Side-chain changes in a nanobody directed at a Streptomyces anti-anti-sigma regulatory factor

The surface covered by the binder was a patch of β-strands and adjoining loops on an anti-anti-sigma regulatory factor from Streptomyces. Several valines and a cysteine lay there among histidines, acidic residues and arginines. The binder was a nanobody (VHH) of 122 residues, which met this patch with its three complementarity-determining loops (CDR1 to CDR3) and part of its framework.

Target sequence: MTAEPQSAQPGMVITAVDARHAEVTLTGHLSTRVLCDLEEWFDDLRLQRADHWVVDMRGVTRIELACAYALLRAVTAHSGTASICGGRRPVLRTLRRVGLDKAAVIVE

Starting nanobody sequence: QVQLVESGGGLVQAGGSLRLSCAASGFTSGIIIMAWFRRAPGKEREFVAAILWDDGNTFYTDSVKGRFTISRDHAKNTVSLQMNSLRPEDTAVYYCAAVITDRNKRTATMYWGQGTRVTVSA

Modelled complex:
């Protein structure tokens, strides 16, 4: 029942916001168990009003396909633009598999 | 229209240092990220370092951590890469890249420089 510390907890933190840009940090194993949470995380008004998202994925250990599609949906529904930074190679492979590289700028 | 111009490449012996610079021009909106990539002979282009333009947060590939430092000069729209303790495996063409927004078109695009050659001899 208790949370296990074996890996980083899945999550999102908004780490910087100015008038036009928001930086968000994603962490952990982004599995189907957090799919709804992931979608809710990107409904945050600070992200919705920003012209550009910078999504730091250095802390993402693994992303399941459904979560990669959810990220794609969030990016494409955003009225602005997005960049992805710091992804591990397997994570980036999954993001490219769902076509996120066509909707956001991947720096890696 | 958008131009990224690299400089500072050259020949250096192992253990030496070089500083690369890249100046961005020809954009009307804002720089979001500036970055360095490299392509070694016979290999694909790989990420080296990036800096988030507004807050200065930096990212490095593991093989260069502690040896390379990325920095920015807002006034000159210039990113630099200080490369210390160079090794023969750092030999590559180094490319500047920038993610730049265009608010009128609501786009963000990655632009590339032509590259500057760095050769590290044993």
């Amino acid at each position: 029942m208790t949370a296990e510390p074996q890996s980083a907890q899945p999550g999102m933190v908004i780490t910087a916001v100015d008038a036009r840009h928001a930086e968000v940090t994603l962490t952990g194993h982004l599995s189907t168990r957090v799919l709804c949470d992931l979608e809710e995380w990107f409904d945050d008004l600070r992200l919705q009003r920003a012209d550009h998202w910078v999504v730091d994925m250095r802390g993402v250990t693994r992303i399941e396909l459904a979560c990669a599609y959810a990220l794609l949906r969030a990016v494409t529904a955003h009225s602005g633009t997005a960049s992805i930074c710091g992804g591990r190679r397997p994570v980036l492979r999954t993001l490219r598999r769902v076509g996120l590289d066509k909707a956001a700028v991947i720096v890696e | 229209q958008v131009q990224l111009v690299e400089s500072g490449g050259g020949l250096v012996q192992a253990g030496g240092s070089l500083r690369l610079s890249c100046a961005a021009s020809g954009f009307t909106s804002g720089i979001i990220i500036m970055a360095w990539f490299r392509r070694a002979p016979g290999k694909e282009r790989e990420f080296v370092a990036a800096i988030l333009w507004d807050d200065g947060n930096t990212f490095y590939t593991d093989s260069v951590k502690g040896r390379f430092t990325i920095s920015r000069d807002h006034a000159k729209n210039t990113v630099s890469l200080q490369m210390n303790s160079l090794r023969p495996e750092d030999t590559a063409v180094y490319y500047c890249a920038a993610v730049i927004t265009d608010r009128n078109k609501r786009t963000a695009t990655m632009y590339w420089g032509q590259g500057t050659r760095v050769t590290v001899s044993a």

Residues were numbered sequentially along each chain, without an antibody numbering scheme. Each step made one change to the running best, initially the starting design, and the variant was ranked against it. All structures and effects on binding were computed, and none was measured.

1. The first step, T107F, placed an aromatic ring in CDR3, where Thr107 had only grazed target Thr81. As a result, much predicted affinity was lost, and the change was dropped. The variant could not be placed on the target with confidence, so its contacts offered no explanation. A bulky nonpolar group may have disturbed the shape of the loop.

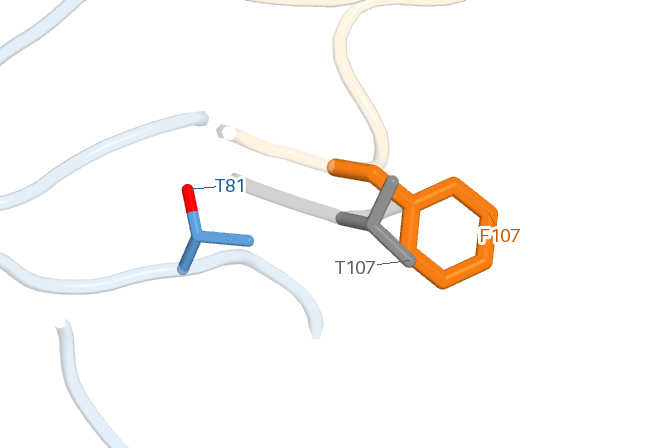
T107F beside target Thr81, with the old side chain in gray, the new one in orange and the target residue in blue. Each close-up shows one of several predicted models, with close polar atoms joined by dashes; only those that persist from model to model count as bonds in the text.

2. The change A108T enlarged a CDR3 alanine that had rested against target Thr81. In predicted binding, the advantage went to the running best, which was retained. Thr108 contacted target His52, Thr81 and Val105 and hydrogen-bonded to Thr81, while binder Asp54 gained a salt bridge to target Arg20. These added contacts did not explain the loss, although partly burying a hydroxyl group may have cost more than its hydrogen bond repaid.

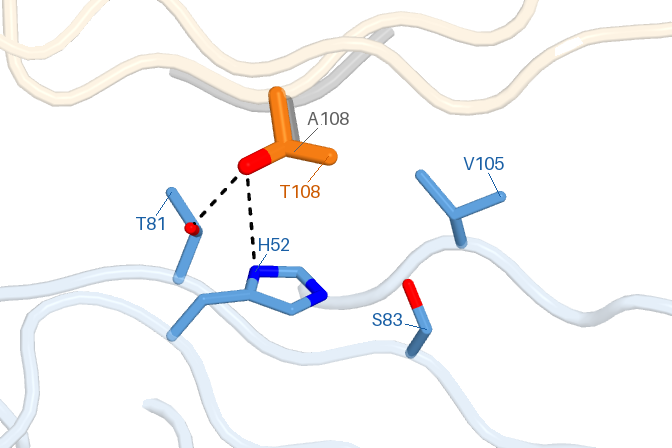
A108T with target His52, Thr81, Ser83 and Val105.

3. In V99L, a CDR3 valine lying against target Val105 was lengthened by one carbon. Following this change, the nanobody was predicted to bind far more weakly, and valine was kept. No reliable arrangement of the complex emerged. Since both residues are hydrophobic, the likely difficulty was the longer reach or different branching of leucine.

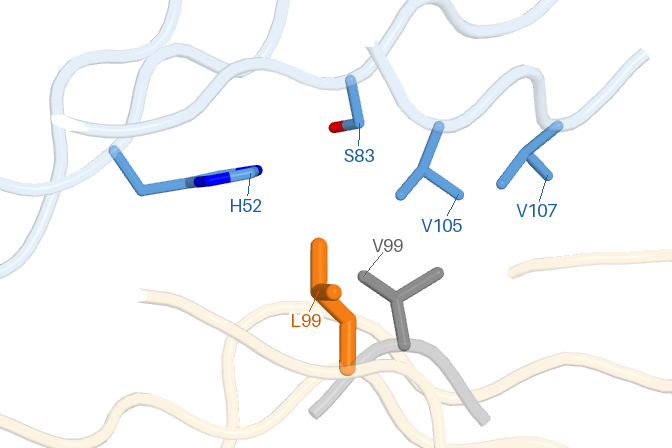
V99L with target His52, Ser83, Val105 and Val107.

4. The change T107I returned to binder Thr107, in marginal contact with target Thr81, and kept its β-branch while removing its hydroxyl. Computed affinity stood below that of the running best, and the variant was set aside. Ile107 touched Thr81 just as lightly, leaving the loss unexplained by contacts. Together with the first step, this suggested that the loop preferred a small or polar residue here.

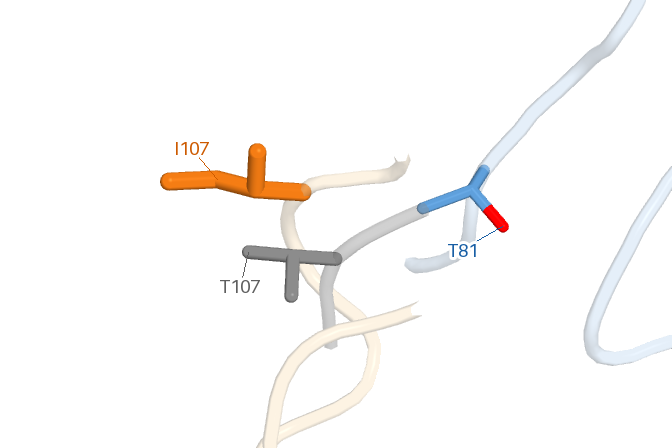
T107I beside target Thr81.

5. In CDR1, I33L replaced an isoleucine that had brushed target Ser83, Cys85 and Val107. The variant reduced predicted binding relative to the running best and was not carried forward. Leu33 lay more firmly against target Val107 but no longer reached the other two. Light contact spread across the strand surface may have suited this position better than one closer contact.

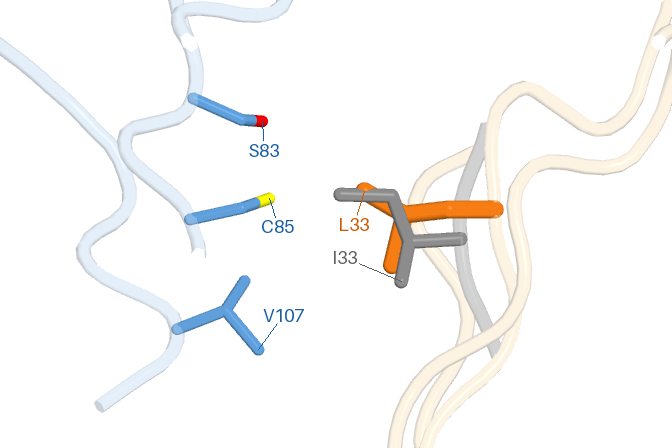
I33L with target Ser83, Cys85 and Val107.

6. The neighbouring change I32L made the same exchange at a CDR1 residue that had leaned on target His21 and His52. With it, the complex was expected to form far less readily, and the running best stood. The binding geometry was too uncertain to assign contacts. Leucine branches farther from the backbone than isoleucine, and its forked end may have found no room beside the histidines.

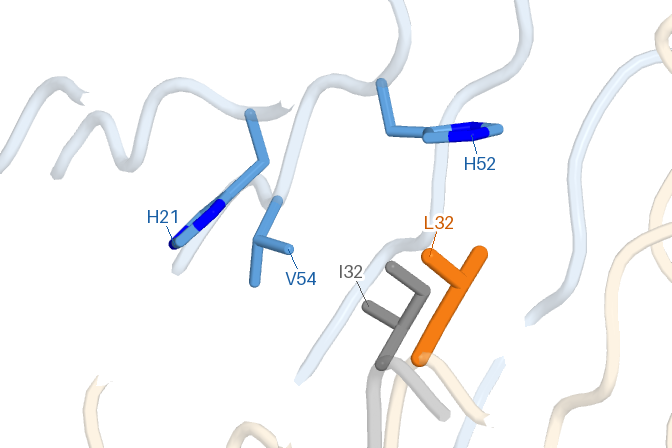
I32L with target His21, His52 and Val54.

7. The change V99Y put a phenolic ring where binder Val99 had met target Val105. It brought a large loss of predicted affinity and was discarded. As with leucine at this position, no trustworthy complex was obtained. That an aliphatic and an aromatic replacement fared alike suggested a space too tight for anything much larger than valine.

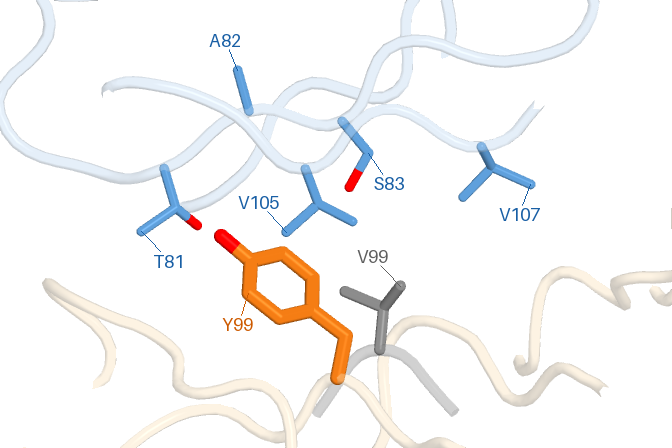
V99Y with target Thr81, Ala82, Ser83, Val105 and Val107.

8. In CDR2, D54I replaced an aspartate that had hydrogen-bonded to target His21 while sitting near the negative charge of target Asp18. The predicted advantage went to the variant by a wide margin, and it became the running best. Ile54 lay against both Asp18 and His21. Relief of charge repulsion, together with the new packing, probably outweighed the lost hydrogen bond.

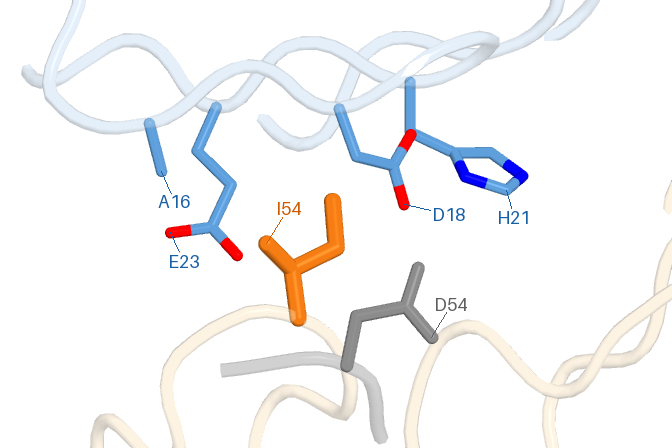
D54I with target Ala16, Asp18, His21 and Glu23.

9. The change D55S removed the adjacent CDR2 carboxylate, which had contacted target Ala16 and lain close to the similarly charged target Glu23. Afterwards the nanobody was predicted to bind more strongly, and the change was carried forward with D54I. Ser55 made both backbone and side-chain hydrogen bonds with Glu23. Binder Ile54 gained a backbone hydrogen bond to the same glutamate, while binder Asn57 lost its bond to target Arg58. Exchanging a repelling charge for a hydrogen-bond donor apparently let the loop settle against the strand.

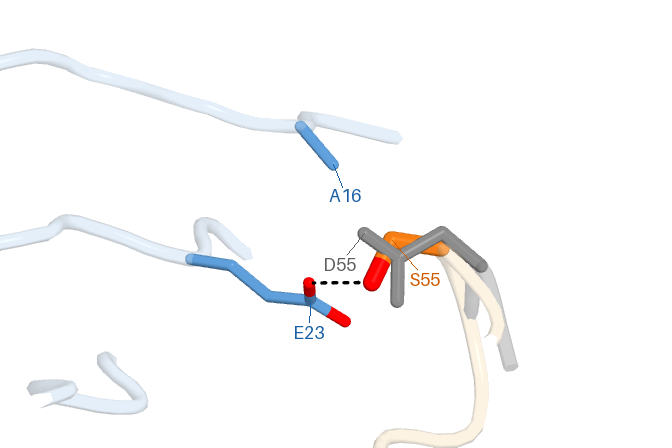
D55S with target Ala16 and Glu23.

10. In I32A, the CDR1 isoleucine resting on target His21 and His52 was cut back to a methyl side chain. Modelled affinity stood above that of the running best, so I32A joined the two CDR2 changes. Ala32 only skimmed target His21, His52 and Val54. Elsewhere, binder Leu52 reached target Cys85, binder Ile54 reached target Val17, and binder Trp53 gained a backbone hydrogen bond to target Glu23. Binder Ile33 lost its packing against Cys85, and binder Arg103 drew away from the like-charged target Arg20. The smaller residue may have allowed CDR2 to seat more closely.

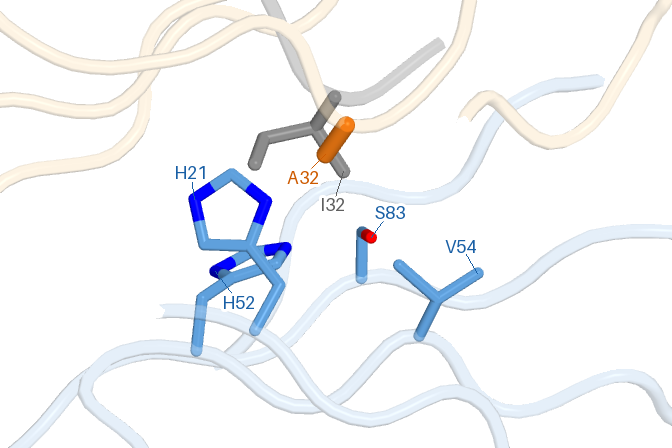
I32A with target His21, His52, Val54 and Ser83.

11. The change L52N substituted a polar amide for a CDR2 leucine that had covered target Glu23, Val54 and Cys85. Its effect was to reduce predicted binding, and leucine was retained. Asn52 hydrogen-bonded to Glu23 and still met Val54, but no longer Cys85. Despite gains elsewhere, including a bond from binder Asn57 to Glu23, binder Trp53 and Ile54 lost their backbone hydrogen bonds to that glutamate. The nonpolar bulk of leucine probably held the loop in position for them.

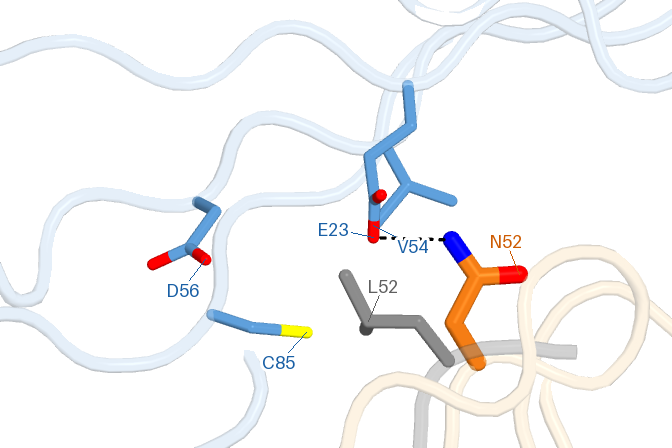
L52N with target Glu23, Val54, Asp56 and Cys85.

12. In A32T, the binder alanine lightly touching target His21, His52 and Val54 became a threonine. The complex was expected to form about as readily as before, and alanine stayed. Thr32 restored packing against both histidines, but binder Arg103 again lay against target Arg20. These effects may have cancelled, and the position seemed to accept small residues more easily than isoleucine or leucine.

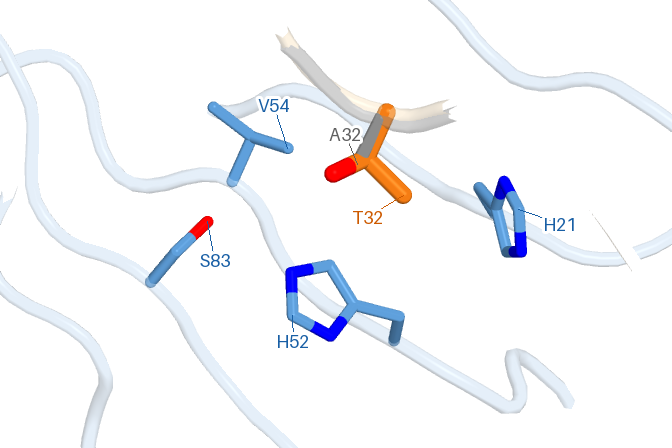
A32T with target His21, His52, Val54 and Ser83.

13. The change S55R introduced a long, positive side chain where binder Ser55 had hydrogen-bonded to target Glu23. Predicted affinity was neither appreciably gained nor lost, and serine was kept. Arg55 preserved the backbone bond to Glu23 but formed no salt bridge, instead lying against target Thr15 and bonding to its backbone. Binder Ile33 also gained contact with target Val107. The main requirement at position 55 therefore appeared to be the absence of negative charge.

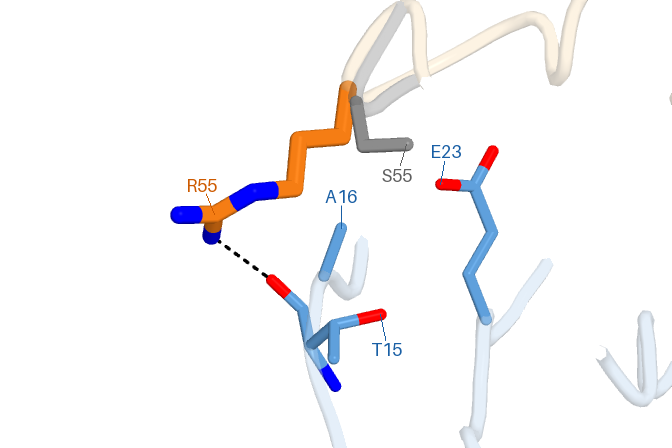
S55R with target Thr15, Ala16 and Glu23.

14. The change I54D restored the starting aspartate in the altered CDR2, where Ile54 by then contacted target Ala16, Val17, Asp18, His21 and Glu23. The comparison of computed binding favored the running best, which kept its isoleucine. Asp54 retained the backbone hydrogen bond to Glu23, but lost the packing and sat near the carboxylates of both Asp18 and Glu23. Binder Trp53 also lost its bond to Glu23. This supported the inference that the acidic patch disfavored another negative charge.

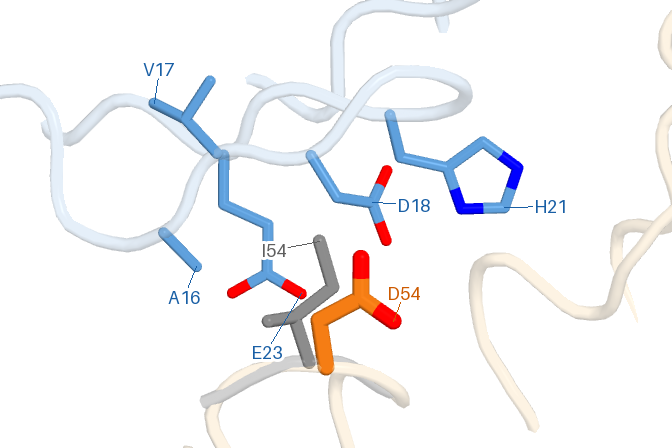
I54D with target Ala16, Val17, Asp18, His21 and Glu23.

15. In N57R, arginine replaced a CDR2 asparagine that had scarcely reached target Arg58. Following the change, the nanobody was predicted to bind about as strongly as before, and the running best was unchanged. Arg57 hydrogen-bonded to target Thr25 and formed a salt bridge with target Asp56, while binder Arg103 came near target Arg20. That repulsion, or the cost of ordering and desolvating a flexible side chain, may have offset the new bonds.

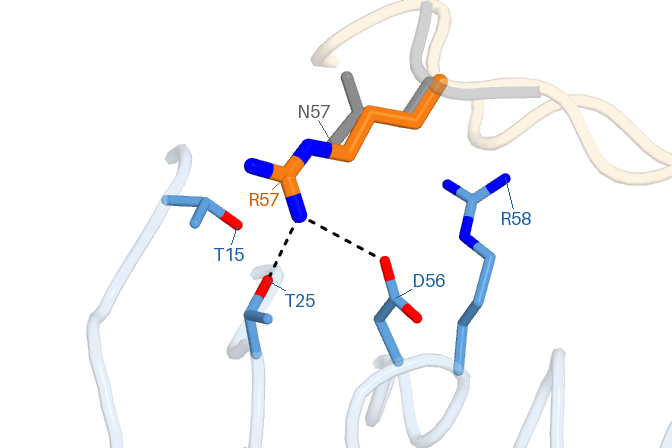
N57R with target Thr15, Thr25, Asp56 and Arg58.

16. The change I54V took one carbon from the binder isoleucine spanning target Ala16, Val17, Asp18, His21 and Glu23. Predicted affinity stood roughly level with that of the running best, and isoleucine remained. The valine still contacted Ala16, Asp18 and Glu23 and kept its backbone hydrogen bond, although that of binder Trp53 was lost. An uncharged, branched hydrophobic residue seemed to matter more than its exact reach.

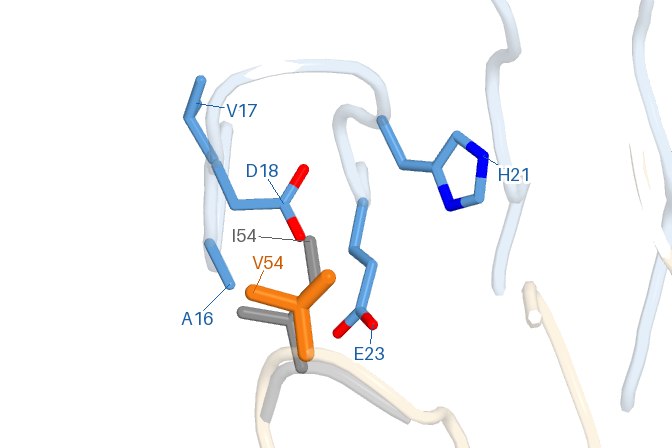
I54V with target Ala16, Val17, Asp18, His21 and Glu23.

17. In CDR1, S29D added a negative charge where serine had made glancing contact with target Arg20. The variant did essentially nothing to modelled binding and was not adopted. Asp29 lay against Arg20, forming a salt bridge and a backbone hydrogen bond, but also approached target Asp51. Attraction to one neighbour was plausibly balanced by repulsion from the other.

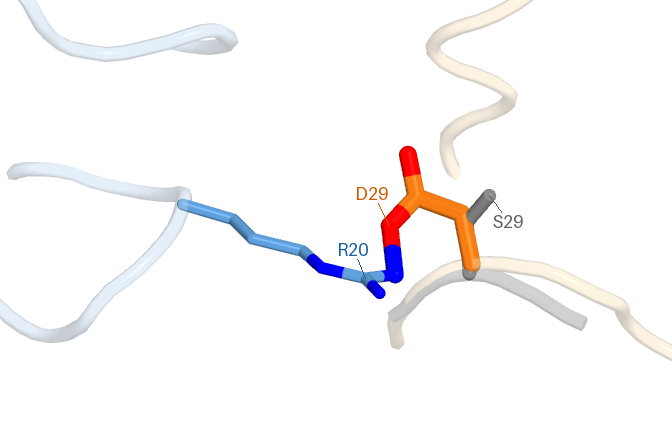
S29D beside target Arg20.

18. The change A108I set a larger hydrophobic residue in place of the CDR3 alanine on target Thr81. The complex was predicted to form about as readily, and alanine was retained. Ile108 contacted target His52, Thr81 and Val105, and binder Arg106 bonded to the backbone of target Ser79. However, binder Arg103 lost its packing on target Asp51 and neared target Arg20, perhaps cancelling the gains. The earlier loss with threonine may thus have reflected polarity more than size, though the two were tested in different backgrounds.

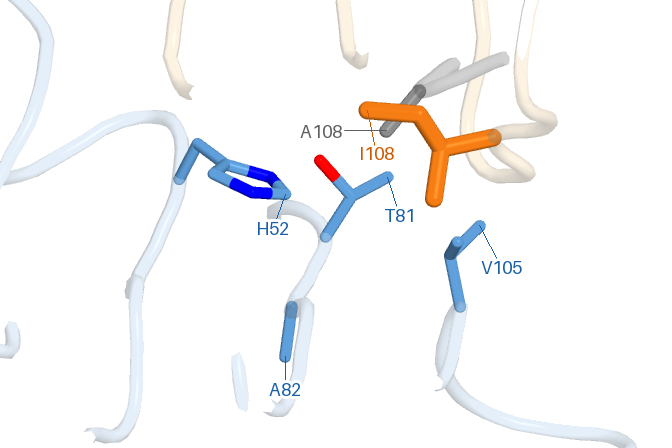
A108I with target His52, Thr81, Ala82 and Val105.

The best design overall was that of step 10, which carried I32A, D54I and D55S. It ranked far above the start in predicted binding, and its interface was modelled with confidence.

Final nanobody sequence: QVQLVESGGGLVQAGGSLRLSCAASGFTSGIAIMAWFRRAPGKEREFVAAILWISGNTFYTDSVKGRFTISRDHAKNTVSLQMNSLRPEDTAVYYCAAVITDRNKRTATMYWGQGTRVTVSA

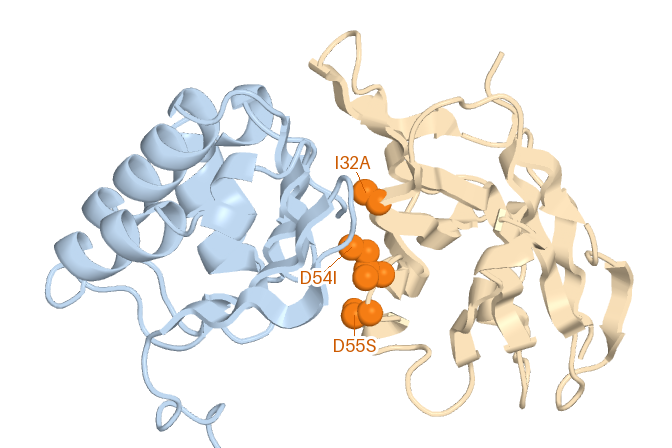
The whole final complex, with the target in pale blue, the binder in pale orange and the side chains that differ from the start as orange spheres.

Taken together, the predictions favored a CDR2 that lay closely along the target from Ala16 to Glu23 without bringing negative charge to it. This meant leucine at binder position 52, isoleucine or valine at 54, and a non-acidic residue such as serine or arginine at 55, with backbone hydrogen bonds tying the loop to target Glu23. In CDR1 they favored a small residue at 32 and isoleucine at 33. In CDR3 they favored valine at 99, threonine at 107, and alanine or isoleucine at 108.

Other parts of the modelled interface were never varied, so their preferences remained untested. Binder Phe37, Phe47 and Met110 together covered target Val105, Val107 and Glu108, and binder Phe59 lay on target Asp56, Arg58, Cys85 and Gly86. Binder Thr58, Thr101 and Arg103 made polar links to target Arg58, His21 and Asp51, respectively.

The predictions disfavored aspartate at binder positions 54 and 55, asparagine at 52, leucine at 32 or 33, threonine at 108, and larger side chains at 99 or 107. Added salt bridges from positions 29 and 57 brought no clear computed benefit. What the predictions favored most was uncharged, well-fitted packing against the acidic patch formed by target Asp18 and Glu23.